Substitutions in a minibinder against a Streptomyces response regulator

The target is a DNA-binding response regulator of the NarL/FixJ family from Streptomyces, possibly only one domain of it.

Target sequence: MRYTPHAVRLIAEGESLLFPAWVRQLAAEYGDTGGNRAARAVLERAQLTEREAEVLRLMARGLSNAEIAARLVVGTETVKSHVSAVLSKLGARDRTQAVIAAYESGFVAPG

The starting binder was a 74-residue minibinder with two helices: SEAEVEREVERRLARIARHLREFLRRIIPRIRARLSPEEAEAKVAEIHRNLAVFLEEAREMLRRELRAEWRRQQ

Backbone model:
Amino acid sequence: MRYTPHAVRLIAEGESLLFPAWVRQLAAEYGDTGGNRAARAVLERAQLTEREAEVLRLMARGLSNAEIAARLVVGTETVKSHVSAVLSKLGARDRTQAVIAAYESGFVAPG
Amino acid sequence: SEAEVEREVERRLARIARHLREFLRRIIPRIRARLSPEEAEAKVAEIHRNLAVFLEEAREMLRRELRAEWRRQQ
Repeated sequence: MRYTPHAVRLIAEGESLLFPAWVRQLAAEYGDTGGNRAARAVLERAQLTEREAEVLRLMARGLSNAEIAARLVVGTETVKSHVSAVLSKLGARDRTQAVIAAYESGFVAPG
Repeated sequence: SEAEVEREVERRLARIARHLREFLRRIIPRIRARLSPEEAEAKVAEIHRNLAVFLEEAREMLRRELRAEWRRQQ
């Protein structure tokens, strides 16, 4: 059987971002696995609303703002506001940082 | 133009690469702490190969997407 790498959607600045499995696995295995609770504490202190937490999960799965808007049945401007709030509450400069942090903290599963 | 597409591709790719390299800078010492030196170096070499492949695939994907966008504006 021929191995075909799954295409990774990489659209910066709020479009979509899906890291390959090897990145997600490294984050889960070697992120804060040494008993460091700092990443979980940041996520807990951020006090994401339920909607913001759902948006972060969808961001980590590689959905674009348009796809998230369709999934949640809201406008894309509403999703942009949620993404902005997630970034601010996590102290992330951009979507890439937020997604990496989500995997490092165990907020989302690597698979 | 093609030149504008290539500049935008490299700008987005550089941002992604920077974040991944920052992440790996944190992870690699932990790998070296858990594995034997021989196993750790094999793992690190694999990670760098995977990173190179990923960044090249990302470049091609970004180029394809941005070229399609540029053509729609012509």

The site centered on the target's hydrophobic stretch from Phe19 to Tyr30, together with Val8 and a more polar patch from Arg93 to Glu104. All structures and outcomes here are computer predictions, and none was measured. Substitutions are always in the binder, and each design was made from and compared with the baseline, the best design up to that point.

1. E22P/R26S, in the binder's first helix, was predicted to disfavor binding. Binder Arg26 had formed a salt bridge with target Glu104, which serine cannot replace, while Glu22 had only grazed target Arg93. Proline can also disrupt a helix, so either substitution could have been responsible. The variant could not be placed confidently on the target, and the starting design remained the baseline.

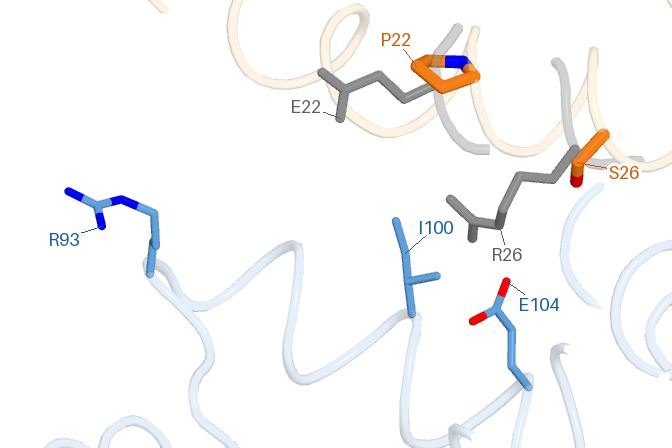
E22P/R26S near target Arg93, Ile100 and Glu104, with old side chains in gray, new ones in orange and target residues in blue. Dashes in these pictures mark polar contacts in a single prediction; the text counts only contacts that most of the models share.

2. For L51Y/E57R, the computed verdict was strongly destabilizing for binding. In the second helix, Leu51 had rested against target Trp22, and Glu57 had hardly reached target Pro5. No reliable pose emerged, but the larger, more polar tyrosine may have fitted poorly against the tryptophan. The charge reversal at 57 may also have contributed.

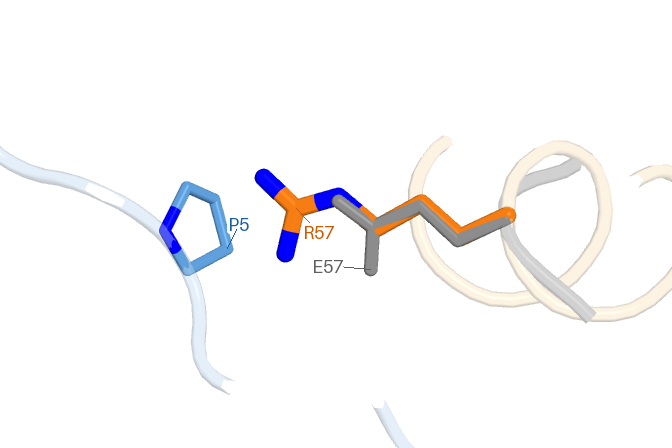
E57R near target Pro5, overlaid on the baseline pose.

3. In this model, F23Q/I47Q appeared to leave the binder much worse at binding. Phe23 had nestled among target Val23, Leu26, Ala27, Ile100 and Glu104, with Ile47 meeting target Leu26 from the second helix. Two polar amides probably made poor partners for this largely nonpolar surface, although the variant's own contacts were unresolved.

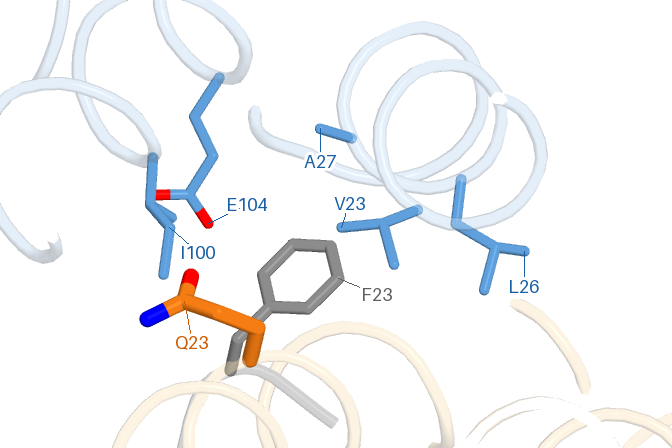
F23Q on the baseline pose, beside target Val23, Leu26, Ala27, Ile100 and Glu104.

4. H19Q/R21M/F54W/A58T was expected to work against binding. His19 had hydrogen-bonded to target Asp94 and lain against Thr96 and Gln97, while Phe54 had touched target Val8 and Pro20. Binder positions 21 and 58 had no lasting contact. A flexible glutamine might have held the hydrogen bond less well, or tryptophan might have crowded its neighbors, but the uncertain pose could not settle this.

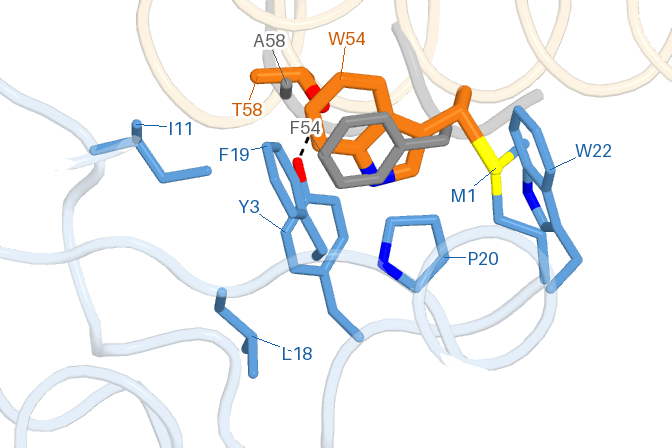
F54W/A58T near target Leu18, Phe19, Pro20 and Trp22.

5. The pair L20Q/E57D was predicted to destabilize binding. Leu20 had packed against target Phe19 and Val23, where an amide would find little to hydrogen-bond with. That seemed a likelier cost than shortening the peripheral Glu57, though no dependable complex was obtained.

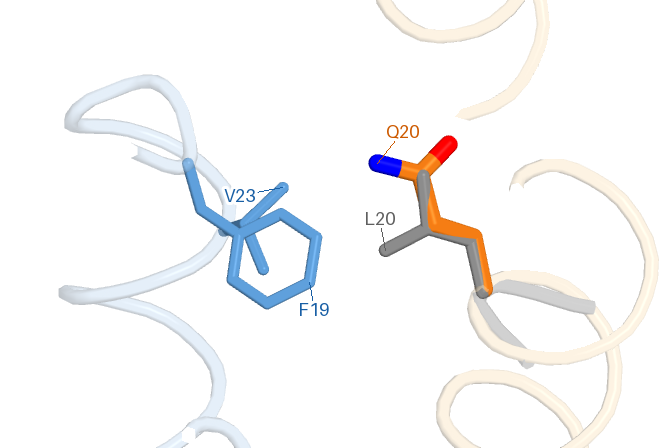
L20Q beside target Phe19 and Val23, superimposed on the baseline pose.

6. In the model, L20I/R30Y left the binder worse at binding. Arg30 had hydrogen-bonded to the backbone of target Tyr30 and Gly31 and paired with Asp32. Tyrosine removed the positive charge suited to that acidic loop. Isoleucine kept position 20 hydrophobic but branched closer to the backbone, which may have altered its fit. The resulting pose was uncertain.

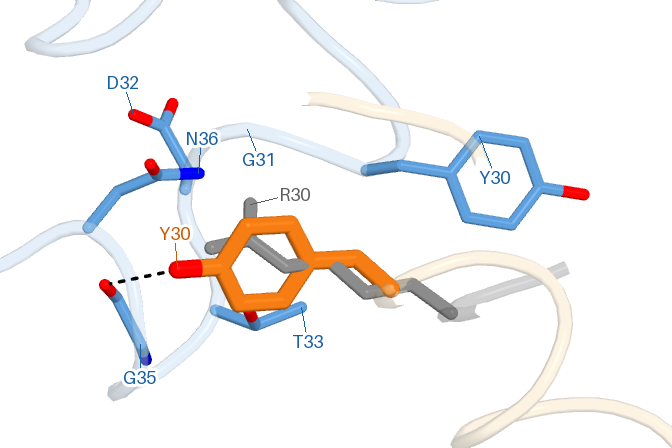
R30Y near target Tyr30, Gly31 and Asp32.

7. R12W/R30Y, both in the first helix, was computed to disfavor binding. Arg12 had leaned on target Ala12, and tryptophan put a rigid ring system in its place. This design also lacked a trustworthy pose. Its sharing R30Y with design 6 cast suspicion on that substitution without isolating it.

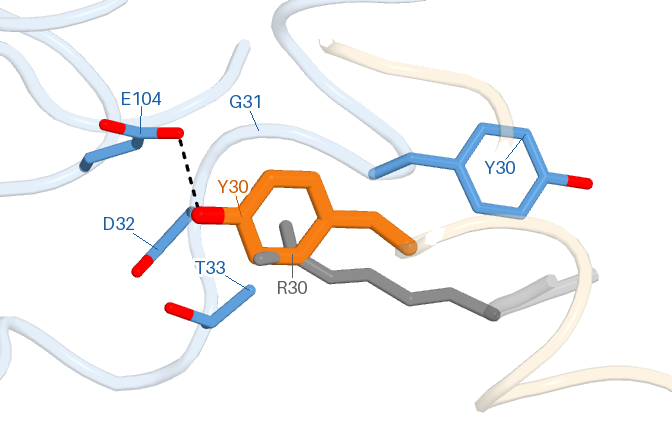
R30Y with target Tyr30, Gly31, Asp32 and Glu104.

8. The prediction for R12M/E22P was destabilizing for binding. Methionine could in principle have kept the nonpolar contact that Arg12 made with target Ala12, though without the charge. As in design 1, proline at 22 may have distorted the helix between the contacting residues His19 and Phe23, but no firm pose was available to show it.

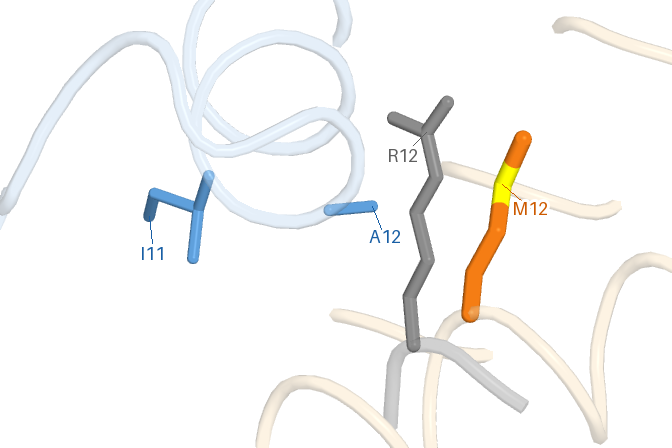
R12M next to target Ile11 and Ala12.

9. F54K/M61A appeared, in this model, to leave the binder far worse at binding. Both original side chains had touched target Val8, and Phe54 had also covered Pro20. The pair stripped nonpolar surface from the second helix and added a positive charge. With no credible pose, the cost could not be assigned to either substitution.

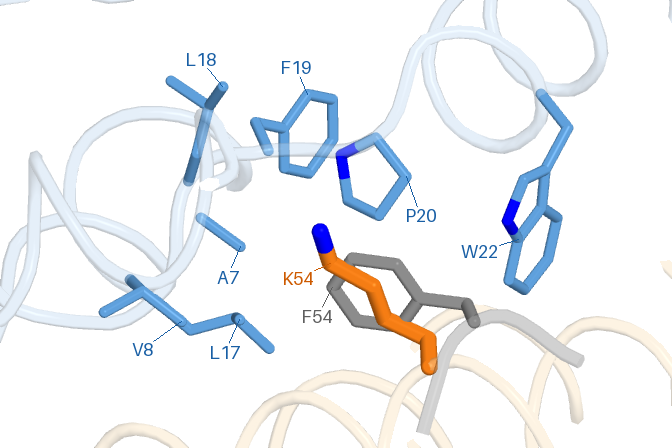
F54K near target Val8, Phe19, Pro20 and Trp22.

10. E22W/L35F, at the margins of the interface, was predicted to disfavor binding. Glu22 had brushed target Arg93, and Leu35, in the binder's connecting loop, had brushed target Tyr30. The aromatic replacements produced no settled pose. Losing an acid near Arg93 may have mattered, but such faint contacts explained little.

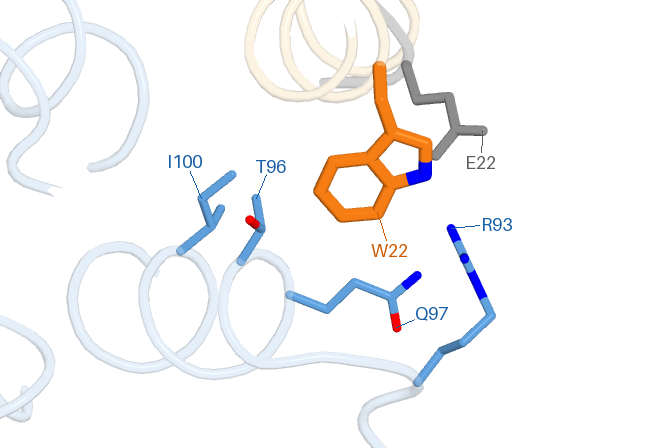
E22W near target Arg93, Thr96, Gln97 and Ile100.

11. R18A/F23A/I47H/E57D was judged by the model to be severely destabilizing for binding. Removing Arg18 should have eased repulsion from target Arg93, and Glu57 had been peripheral. However, alanine took away the Phe23 ring, and histidine put a polar group where Ile47 had met target Leu26. These same two positions had changed in design 3, and again no convincing complex formed.

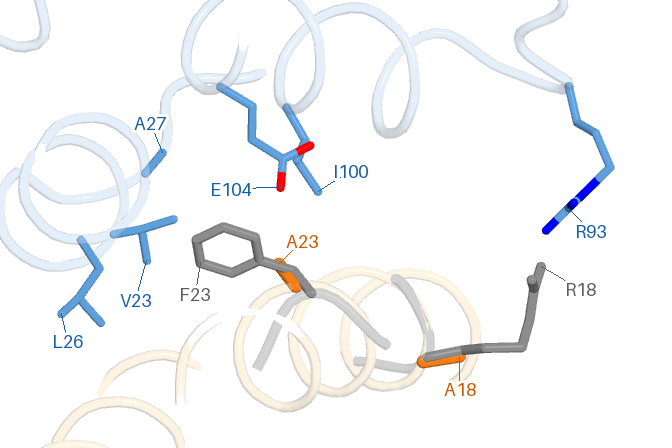
R18A/F23A overlaid on the baseline pose, with target Val23, Leu26, Arg93 and Ile100.

12. In this model, F23Y/K43F seemed to make the binder much worse at binding. Tyrosine added only a hydroxyl to Phe23, but that group may have been hard to accommodate among target Val23, Ala27 and Ile100. Lys43 had scarcely touched target Leu26. Without a reliable pose, an effect of the new phenylalanine there could not be excluded.

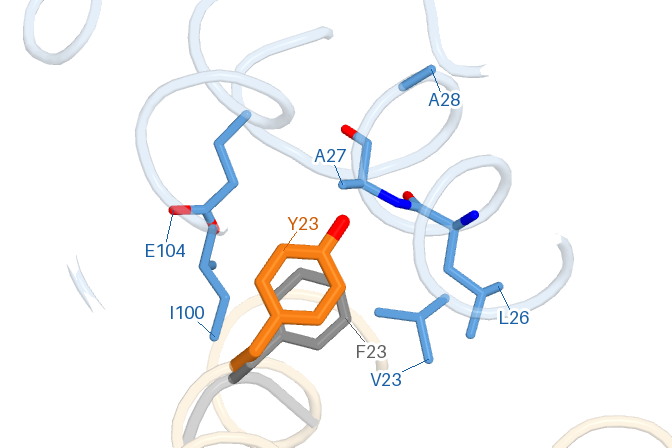
F23Y placed on the baseline pose, among target Val23, Leu26, Ala27 and Ile100.

13. H19Q/L20W/L35V/N50V, spread over both helices and the loop, was expected to disfavor binding. It altered the hydrogen-bond partner of target Asp94, the residue grazing target Tyr30 and a neighbor of target Trp22. Tryptophan at 20 may also have been too bulky for the space by target Phe19 and Val23. The pose was too uncertain to separate these effects.

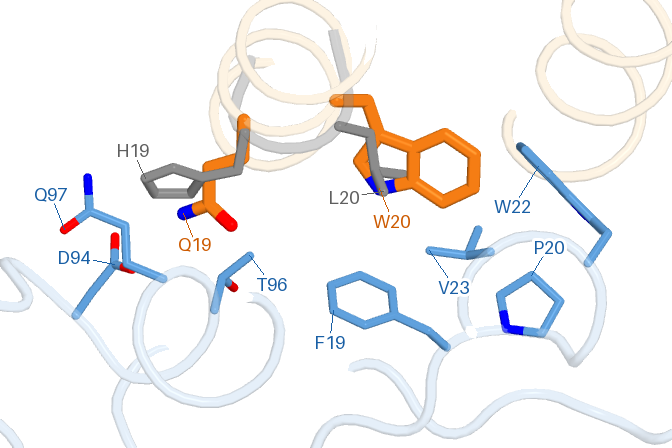
H19Q/L20W on the baseline pose, near target Phe19, Val23, Asp94 and Thr96.

14. For F23M/A58T/M61V/E65W, the modelled verdict was destabilizing for binding, with no well-defined pose. Methionine kept position 23 nonpolar but lacked the flat ring that had lain between target Val23 and Ile100. Threonine and valine, the latter replacing a contact with target Val8, are also less favorable in helices than the residues they displaced. Glu65 had only skimmed target Leu10.

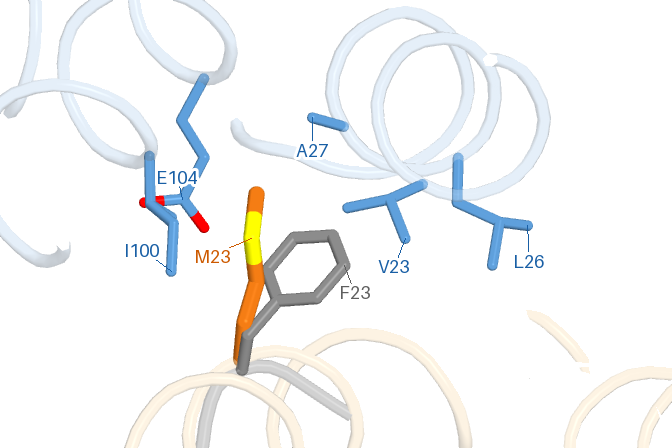
F23M superimposed on the baseline pose, beside target Val23, Leu26, Ala27 and Ile100.

15. In this model, H19N/R30K/A58G/M61A appeared to leave the binder better at binding. Asn19 kept the histidine's contacts with target Asp94, Thr96 and Gln97 and added a hydrogen bond to Arg93, plausibly because its amide can both donate and accept. Lys30 still bonded to the backbone of target Tyr30 but lost the links to Gly31 and Asp32. Gly58 and Ala61 only grazed target Val8. No single substitution could be credited, although the presence of M61A suggested that it had not alone caused the loss in design 9. All four were carried into the new baseline.

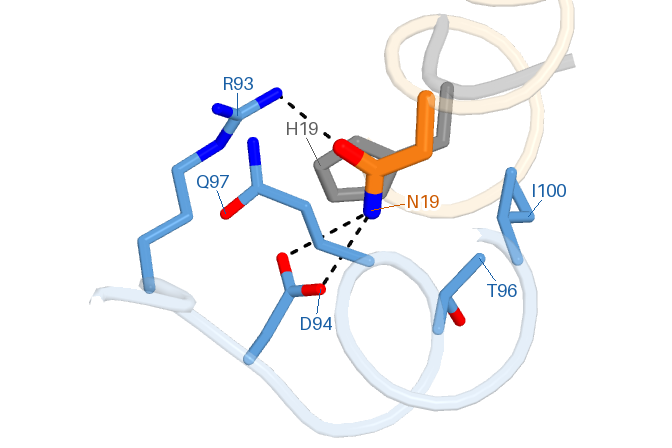
H19N with target Arg93, Asp94, Thr96 and Gln97.

16. I16H/F54E, with one substitution in each helix, was predicted to favor binding. Ile16 had touched target Leu10, whereas His16 lay against Leu17 and Thr96 and hydrogen-bonded to the latter. Glu54 kept the contact with target Pro20 but gave up Val8. The pose shifted: binder Arg15 came against target Arg93 despite their like charges, and Leu20 traded target Val23 for Pro20. Target Arg93 also lost its hydrogen bond to Asn19 and a salt bridge to Glu22. The histidine's new bond may have helped offset these losses, and an aromatic ring at 54 was evidently dispensable in this setting. Both substitutions joined the baseline.

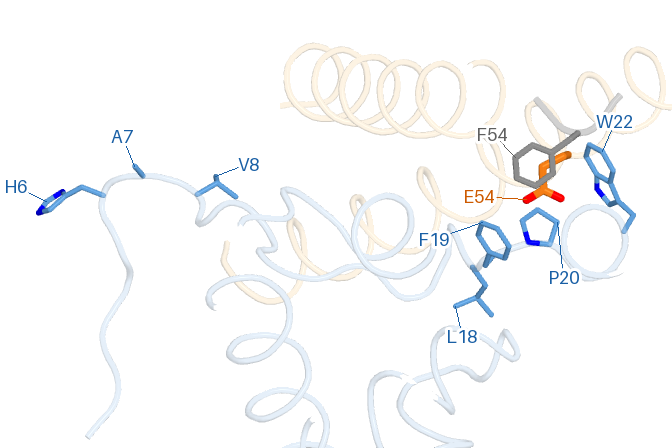
F54E near target Val8, Phe19, Pro20 and Trp22.

17. The computed verdict on A52P/E57A was stabilizing for binding. Neither position held a steady contact with the target before or after. Elsewhere, binder Ile47 gained packing against target Trp22, and Glu54 gained a hydrogen bond to it. The effect was probably indirect, perhaps a proline-induced bend in the second helix or the removal of a negative charge one turn from Glu54. This design became the baseline.

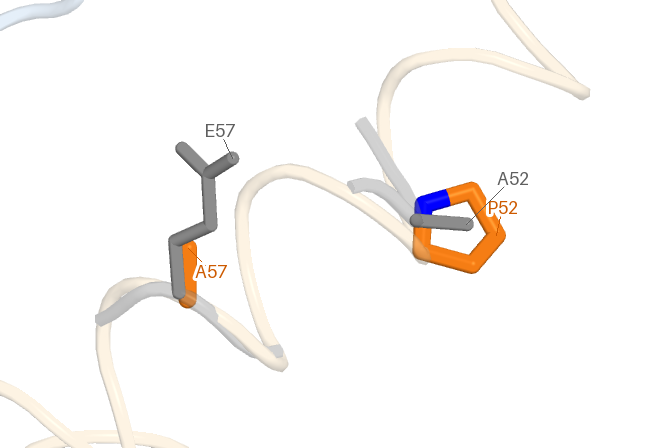
A52P/E57A, with no target residue close enough to be drawn.

18. In the model, R26H/E65L left the binder far worse at binding. Arg26 had retained its salt bridge with target Glu104, which the shorter, mostly neutral histidine would struggle to make. Glu65 had by now come to lie against target Ala12 and Glu15, hydrogen-bonding to Ser16 and to the backbone of Glu15 and Ser16. Leucine's side chain can form none of those bonds. Two polar anchors were thus probably lost together, and no dependable pose remained.

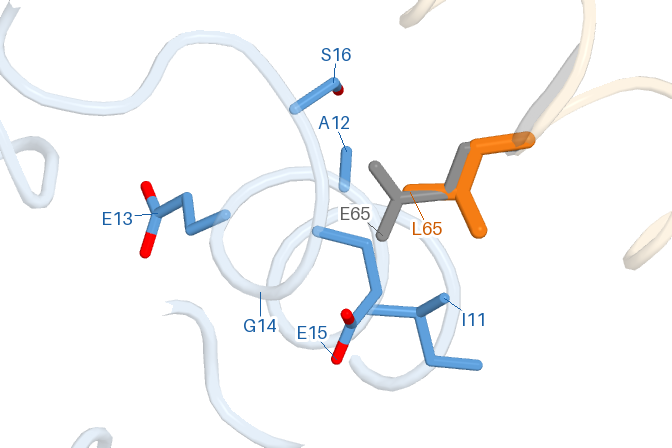
E65L overlaid on the baseline pose, near target Ala12, Glu15 and Ser16.

19. R11Y/L20R, in the first helix, was predicted to disfavor binding strongly. Arg11 had no steady contact, while Leu20 had been tucked against target Phe19, Pro20 and Thr96. A long, charged side chain in that mostly nonpolar space was the likelier cause, though the variant's placement was unresolved. The baseline stayed as it was.

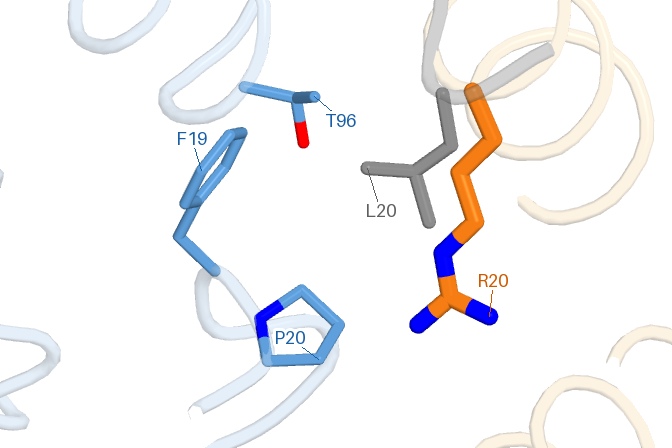
L20R laid over the baseline pose, beside target Phe19, Pro20 and Thr96.

Design 17 was the best overall. It carried I16H/H19N/R30K/A52P/F54E/E57A/A58G/M61A, had a confidently modelled interface and was predicted to bind far better than the starting design.

Final sequence: SEAEVEREVERRLARHARNLREFLRRIIPKIRARLSPEEAEAKVAEIHRNLPVELEAGREALRRELRAEWRRQQ

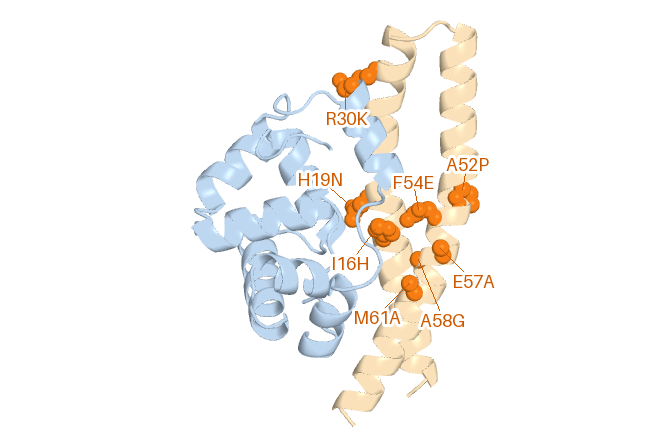
The final complex, with the target in pale blue, the binder in pale orange and side chains that differ from the start as orange spheres.

Because every design changed several positions, the preferences for this target are inferences. The predictions favor a hydrophobic center, with binder Phe23 against target Phe19, Val23, Ala27 and Ile100, and Leu20 against target Phe19, Pro20 and Thr96. Every design that replaced either residue fared worse, even with a close analogue. Around them, binder Leu24, Ile47 and Leu51 covered target Trp22, Ile27 met target Leu26 and Ala27, and Ile31 and Leu35 met target Tyr30.

At the rim, the predictions favor matched polar groups: histidine at binder position 16 for target Thr96, asparagine at 19 for Asp94, arginine at 26 for Glu104, and a positive residue at 30, where lysine paired with target Asp32 in the final model. They also favor glutamate at 54 for target Trp22 and at 65 for the target's Glu15–Ser16 loop. Small residues were accommodated at binder positions 57, 58 and 61.

The predictions argue against polar or charged replacements at binder positions 20, 23 and 47, against exchanging the rim's charged anchors for uncharged side chains, and against adding aromatic bulk at the edges. Proline depended on its place: it appeared only in poorer designs at position 22, amid the first helix's contacts, but was part of the best design at position 52, clear of the target.